The starting design was a helical minibinder of 69 residues, modelled against a DUF5615 domain-containing protein from Pseudomonadota. All structures and binding effects described here were computed by a structure prediction model, not measured at the bench.

Target sequence: MTESSRPAWLLDENFPEPAVAHLRASGWDVLAISDTHAALDDADVLSLALDEHRWLATFDRDFGDLIFHQKLPPPPLTLLLRVTSYGPEEPAQWIEQLFDQGQLHLGCFHIFDGRTVRRRPQVRVLG

Starting binder sequence: SREEYMRKFREAVAKMTPEELRLLGKYIDIARNHPEEVDEFQELESFRKLRKRHRRSWQYFPYYIALLQ

Predicted complex (target, then binder):
Amino acid sequence: MTESSRPAWLLDENFPEPAVAHLRASGWDVLAISDTHAALDDADVLSLALDEHRWLATFDRDFGDLIFHQKLPPPPLTLLLRVTSYGPEEPAQWIEQLFDQGQLHLGCFHIFDGRTVRRRPQVRVLG
Amino acid sequence: SREEYMRKFREAVAKMTPEELRLLGKYIDIARNHPEEVDEFQELESFRKLRKRHRRSWQYFPYYIALLQ
């Protein structure tokens, strides 16, 4: 399950093209919004990630509001990259690093600030 | 390459209105000099609109900021 299969990703349209290329060259299944001409709003992007069972990686803070305030159905995992300066391939390197380190937990919304990652459940966990 | 990203950054800036340029300049200043304020600034509706209007070219701005550091 987890050892032999990598998740499929949906990358929002802010992802640098070199980062998208890096992930694809490394063998990841990546759908990049930057490759499309469709005018997708954030709710459409969220729905697409859910429908295609893709982990969502985004630089757009609006997804937190959509998931937690507006209660839209979340994708299997969300990764918000909250970093303001970086080289064009760094987002790909962050995704690979976080995944390889076991830091990405299914069902969670993750916030990466360039150094550490914090996470919270997207779906209510009954305690 | 660096040269390609700087060219595309300049092309994107050339399409901005004077008000958008003023807002971008403030964002860059905050990112460089007051990084603890970046999160609050990114919540501004005017900034969110700027990002959405220029979303196809936004990928070039974080690299420009990195070069200024």

The binder met the target mainly through helices 3 and 4. On the charged side of the site, binder D39, Q42 and E43 gathered around target R61, binder R48 and K52 paired with target D62, and binder R55 and R56 paired with target E13. Further along helix 4, binder P62, Y63, I65 and A66 lay against the target loop running from T84 to P88. From helix 1, binder Y5 rested on target P18 and P88. Each variant was built on the best design so far, called the baseline, and compared with it.

## Variant 1: K52N and P62S

With K52N and P62S, both in helix 4, the binder came out behind in the prediction. K52 had formed a salt bridge with target D62, while P62 had packed against target Y86 and shared a backbone hydrogen bond with it. Asparagine removed a charge and serine made a nonpolar position polar, but the variant could not be placed reliably, and neither change could be blamed alone.

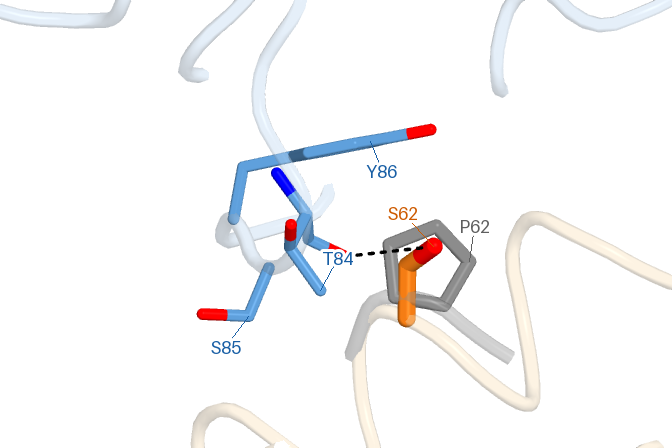
Binder change P62S beside target T84, S85 and Y86, with the old side chain in gray, the new one in orange and target residues in blue. The close-ups each come from a single predicted structure, whose polar contacts are dashed; a bond that most other predictions lack is treated as absent in the text.

## Variant 2: D39W and I65Q

Combining D39W in helix 3 with I65Q in helix 4 made the modelled interaction much weaker. D39 had formed salt bridges with target R61 and R82, which a bulky, neutral tryptophan could not supply. I65 had rested on target S85, and glutamine made that side chain polar. Either change might explain why no dependable binding arrangement emerged.

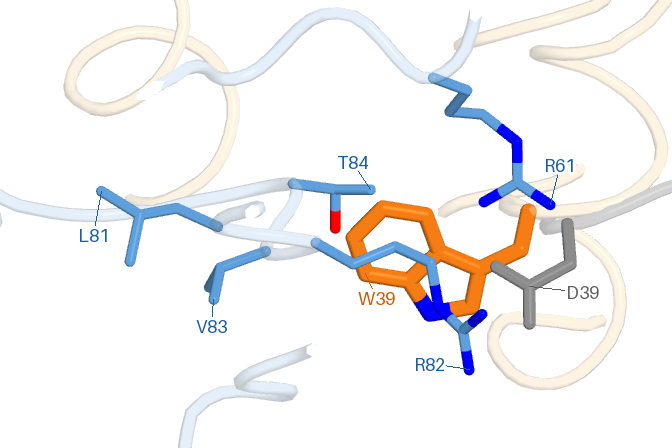
D39W near target R61, R82 and T84, with the variant overlaid on the baseline pose.

## Variant 3: K52R

K52R was predicted to be tolerated, with no real gain, so the starting design remained the baseline. Although arginine kept the positive charge, it lost the salt bridge to target D62 and found no lasting partner. Binder R56 also lost its bridge to target E13. Neither pairing seemed indispensable in this setting.

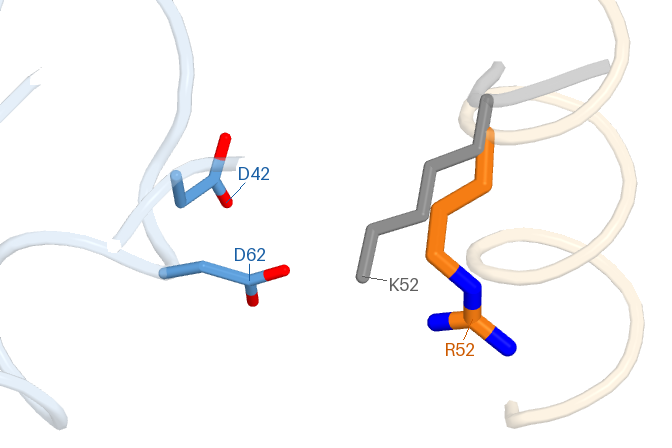
K52R shown with target D42 and D62.

## Variant 4: P62Y

The modelled interface deteriorated with P62Y. Proline had sat close enough to target Y86 for their backbones to hydrogen bond, whereas the tyrosine variant had no well-defined position on the target. A large aromatic ring was probably hard to accommodate where the chains approached so closely.

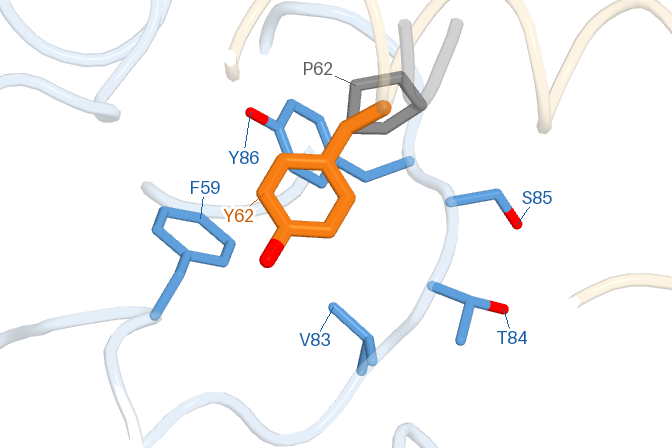
P62Y beside target F59 and the stretch from V83 to Y86.

## Variant 5: R51F

R51F, in helix 4, came out ahead in the prediction and became the baseline. Arginine had made a hydrogen bond to target N14, while phenylalanine packed against both N14 and D60. A flat, rigid ring plausibly covered this patch better than a flexible charged chain.

Nearby, binder R55 gained a salt bridge with target D42, and binder R56 gained packing on target E13 and a hydrogen bond to the backbone of target S34. Binder A66 lost contact with target S85. Part of the benefit may therefore have come from the neighbours resettling.

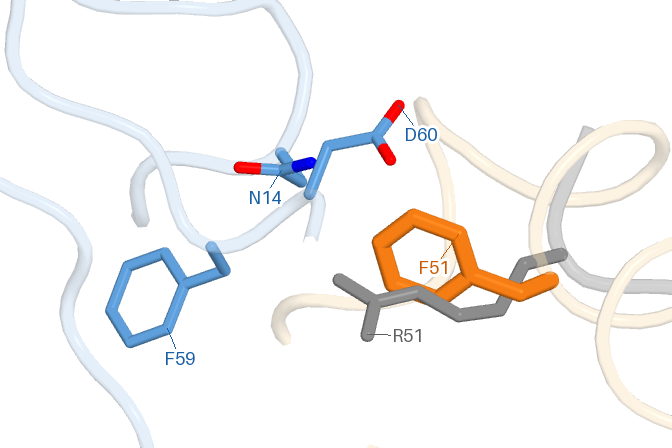
R51F among target N14, F59 and D60.

## Variant 6: E43I

E43I, in helix 3, was predicted to be severely damaging. Glutamate had formed a salt bridge with target R61, and with isoleucine the binder could no longer be docked with confidence. The likely problem was that a branched hydrocarbon offered nothing to balance the arginine's charge.

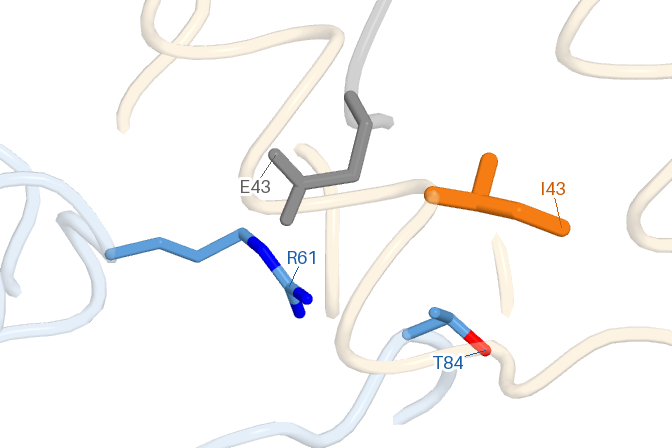
E43I near target R61 and T84, superimposed on the baseline pose.

## Variant 7: R56M

The modelled interaction became far weaker with R56M in helix 4. Arginine had packed and formed a salt bridge with target E13 while hydrogen bonding to the backbone of target S34. Methionine kept much of the length but could supply neither polar interaction, and the variant's placement was uncertain. This suggested that the charged tip mattered.

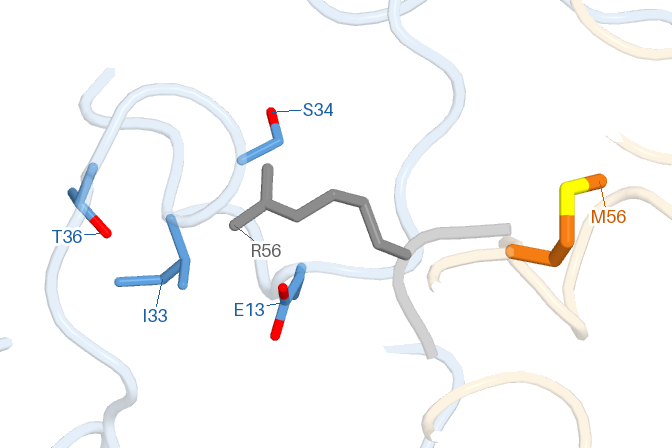
R56M laid onto the baseline pose beside target E13, S34 and T36.

## Variant 8: R55Y

R55Y, one residue earlier in the helix, fell far behind in the prediction. In the baseline, R55 had bridged to target D12 and D42, but the variant gave no trustworthy complex. Tyrosine both removed the charge and brought a stiff ring to an acidic patch, so the cost could have come from charge, shape or both.

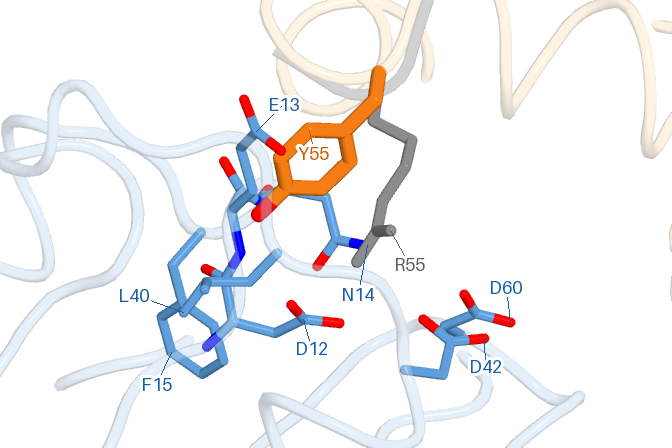
R55Y in the baseline pose, with target D12, E13, N14 and D42.

## Variant 9: Q42L and R55Q

Together, Q42L and R55Q were predicted to be tolerated, leaving the design about level, and were not carried forward. L42 kept glutamine's packing on target R61 but lost its hydrogen bond. Q55 gave up the salt bridges to target D12 and D42, instead packing on target E13 and N14 and hydrogen bonding to N14. A flexible polar residue thus seemed workable where tyrosine had not been, although one change might have offset the other.

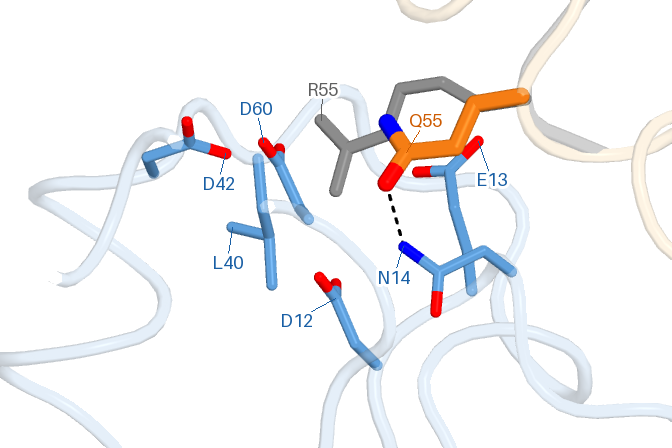
R55Q among target D12, E13, N14 and D42.

## Variant 10: I65H

With I65H, the modelled interface deteriorated sharply. Isoleucine had packed against target S85 from near the end of helix 4, and the histidine variant lacked a credible binding geometry. A flat, polar ring apparently made a poor substitute for a branched aliphatic side chain against this loop.

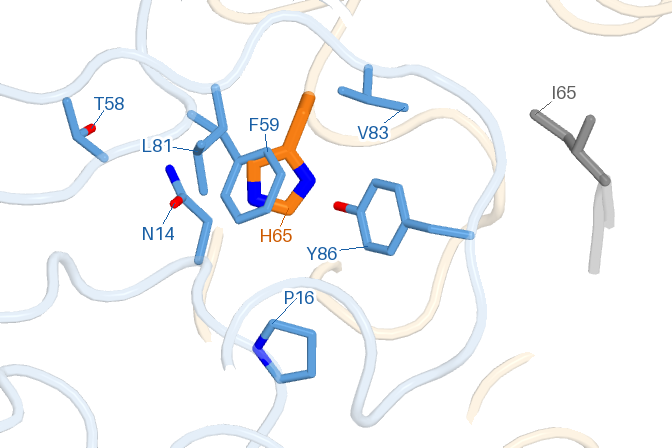
I65H overlaid on the baseline pose, with target F59, V83 and Y86.

## Variant 11: K49E

K49E left the modelled interaction essentially unchanged, and the baseline stood. Neither lysine nor glutamate made a persistent contact with the target. Although the position belonged to the main binding helix, its lack of a partner probably explained why even a charge reversal mattered so little.

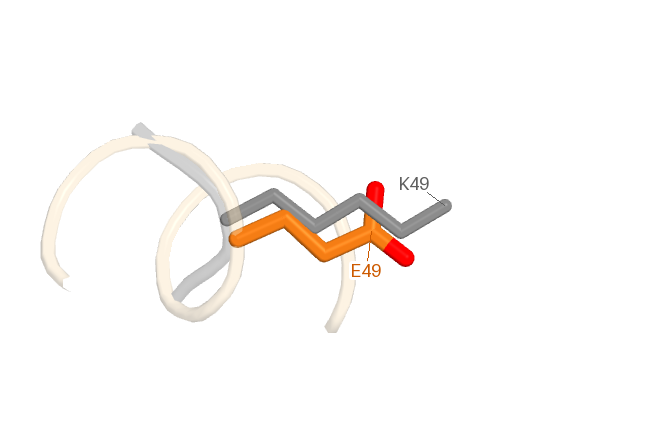
K49E on the binder, with no target residue near enough to be drawn.

## Variant 12: Y5K and E43H

The pair Y5K and E43H was predicted to be highly damaging. Y5 had lain on target P18 and P88, a natural match of an aromatic face with proline rings, and E43 had paired with target R61. The variant removed both the tyrosine ring and the negative charge, and its position on the target was unresolved. The result agreed with E43I but did not reveal the separate cost of Y5K.

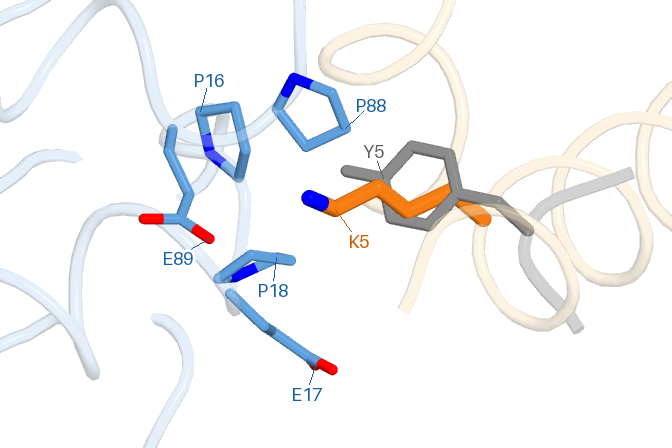
Y5K near target P18 and P88, superimposed on the baseline pose.

## Variant 13: I65A

I65A made the modelled interaction weaker. Where isoleucine had packed on target S85, alanine only grazed T84 and S85. Binder Y27 gained a hydrogen bond to the backbone of target T84, without making up the difference. Taken with the histidine and glutamine variants, this suggested that position 65 needed nonpolar bulk.

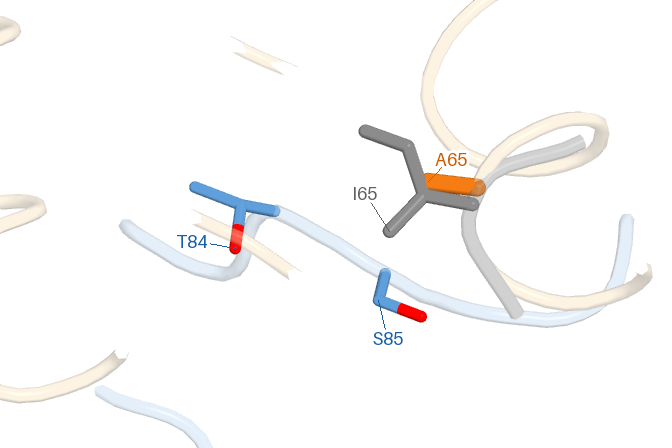
I65A next to target T84 and S85.

## Variant 14: Y27T

Y27T, in helix 2, came out behind in the prediction. The baseline tyrosine had packed against target T84, whereas threonine held no regular contact, presumably because it was too short to reach. A new hydrogen bond from binder Q69 to target S85 did not compensate.

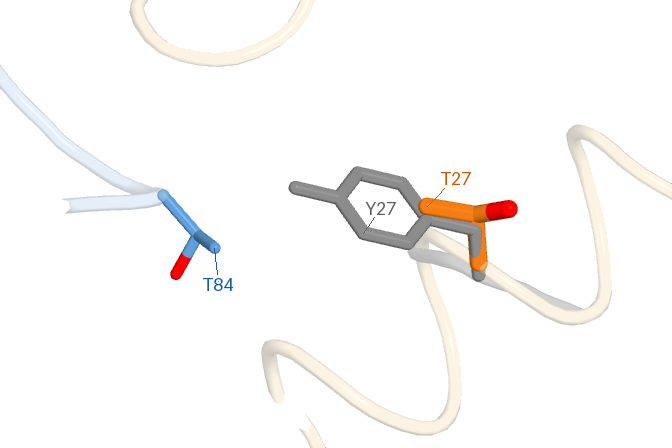
Y27T shown with target T84.

## Variant 15: Y27Q and Q59I

When Y27Q was combined with Q59I, the modelled interface deteriorated greatly. Y27 had leaned on target T84, while Q59, in helix 4, had packed on target P16 and hydrogen bonded to the backbone of target E17. An isoleucine side chain could not make that bond. With both residues altered and no reliable structure for the complex, their shares of the loss remained unknown.

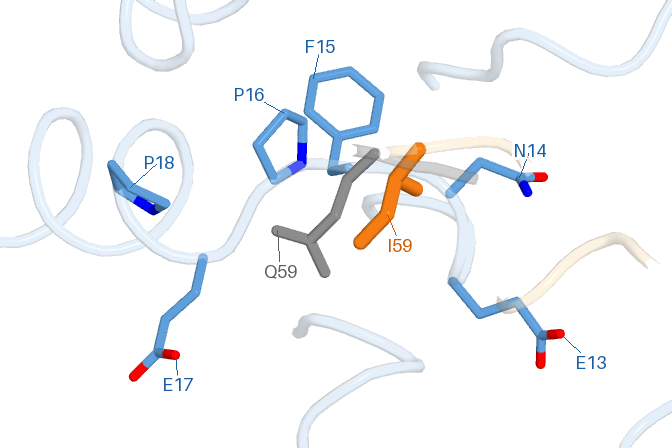
Q59I beside the target stretch from E13 to P18.

## Variant 16: Q42S

Q42S left the modelled interaction much weaker. Glutamine had packed and hydrogen bonded with target R61, and the serine variant found no convincing fit. Since leucine had been tolerated here alongside R55Q, having enough side chain to lie against the arginine seemed more important than being polar.

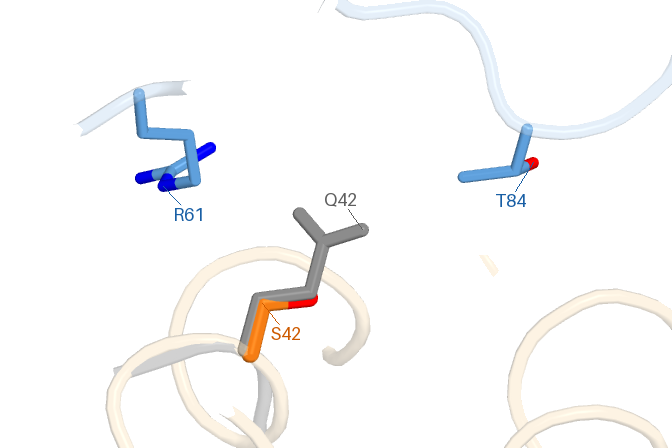
Q42S laid onto the baseline pose near target R61 and T84.

## Variant 17: P62A

P62A was predicted to be strongly advantageous and joined R51F in the baseline. Alanine kept both the backbone hydrogen bond and the packing with target Y86, and binder A66 regained its contact with target S85.

These contacts hardly accounted for so large a gain. One possible reason was that proline strained helix 4, while alanine let it sit more naturally against the loop. A small, helix-favoring residue would also fit the earlier results, since tyrosine was much larger and serine, tested only with K52N, was a poorer helix former.

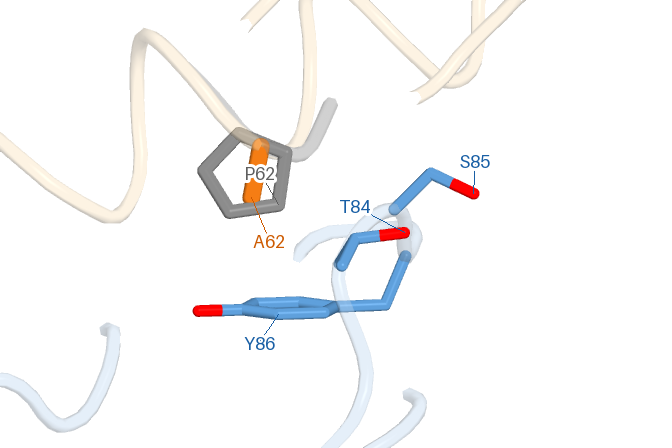
P62A beside target T84, S85 and Y86.

## Variant 18: Y5F and F51Y

Y5F with F51Y came out far behind in the prediction. Without its hydroxyl, binder residue 5 stayed on target P88 but lost P18. F51 had packed on target N14, F59 and D60, whereas Y51 packed only on D60 and hydrogen bonded to N14.

Elsewhere, binder R55 gained packing on target N14 and a salt bridge to target D60, and binder R48 was no longer close to the like charge of target R61. The lost aromatic packing may have outweighed these apparent benefits, though neither change was tested alone.

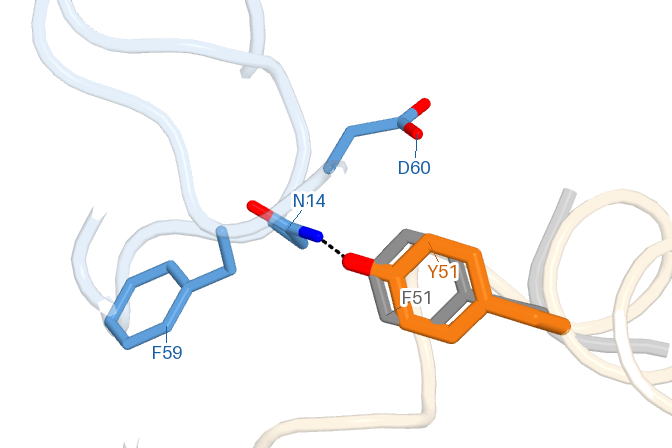
F51Y among target N14, F59 and D60.

## Variant 19: A31V and A66K

With A31V and A66K, the modelled interaction got stronger, and both changes were kept. In helix 2, A31 had only brushed target T84, and the larger valine packed against it, while binder Y27 and V38 lost their contacts there. In helix 4, K66 retained alanine's packing on target S85 and Y86, extended it to G87 and formed a salt bridge with target E90. The closer fit, the new charge pair or both could have produced the gain.

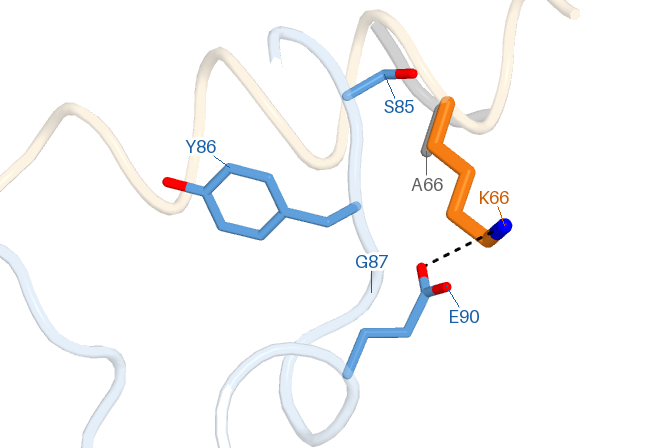
A66K alongside target S85, Y86, G87 and E90.

## The final design and what the predictions favored

The best design carried A31V, R51F, P62A and A66K. It came out far ahead of the start in the prediction, with a confidently modelled interface.

Final binder sequence: SREEYMRKFREAVAKMTPEELRLLGKYIDIVRNHPEEVDEFQELESFRKLFKRHRRSWQYFAYYIKLLQ

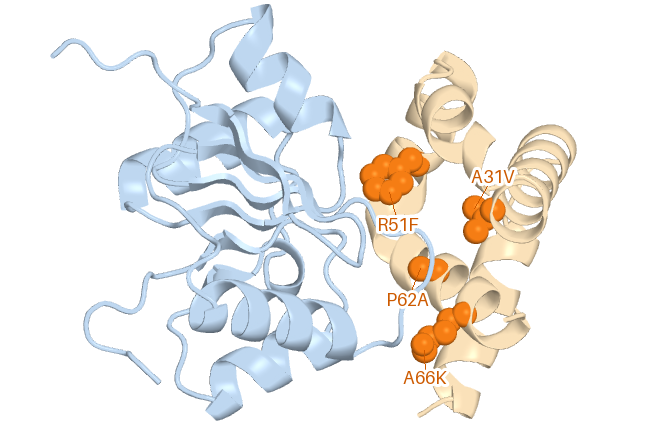
The whole final complex, with the target in pale blue, the binder in pale orange and side chains that differ from the start as orange spheres.

On the charged side of the site, the predictions favored complementary charges. Helix 3 presented E43 to target R61 and D39 to target R82, with a side chain at position 42 long enough to pack on R61. Helix 4 presented R48, K52, R55 and R56 to the target's acidic residues. The case for arginine was clearest at position 56, which in the final model paired with target E17 and held the backbone of target S34. Position 52 also accepted arginine, and position 55 accepted glutamine alongside Q42L. Amid these charges, phenylalanine was preferred at position 51, covering target N14, F59 and D60.

Along the target loop from T84 to P88, the predictions favored close packing, with a small alanine at binder position 62 and a bulky aliphatic isoleucine at 65. Valine at 31 and lysine at 66 were favored as a pair. Keeping Y5 on the target's prolines and Q59 beside target E17 was supported only by combined changes, and binder Y63 contacted the loop but was never varied.

The changes to avoid, according to the predictions, were hydrophobic replacements for E43 or R56, shorter side chains at 27, 42 or 65, and aromatic rings at 55, 62 or 65. Even Y5F with F51Y, which only removed one hydroxyl and added another, was predicted to be very costly.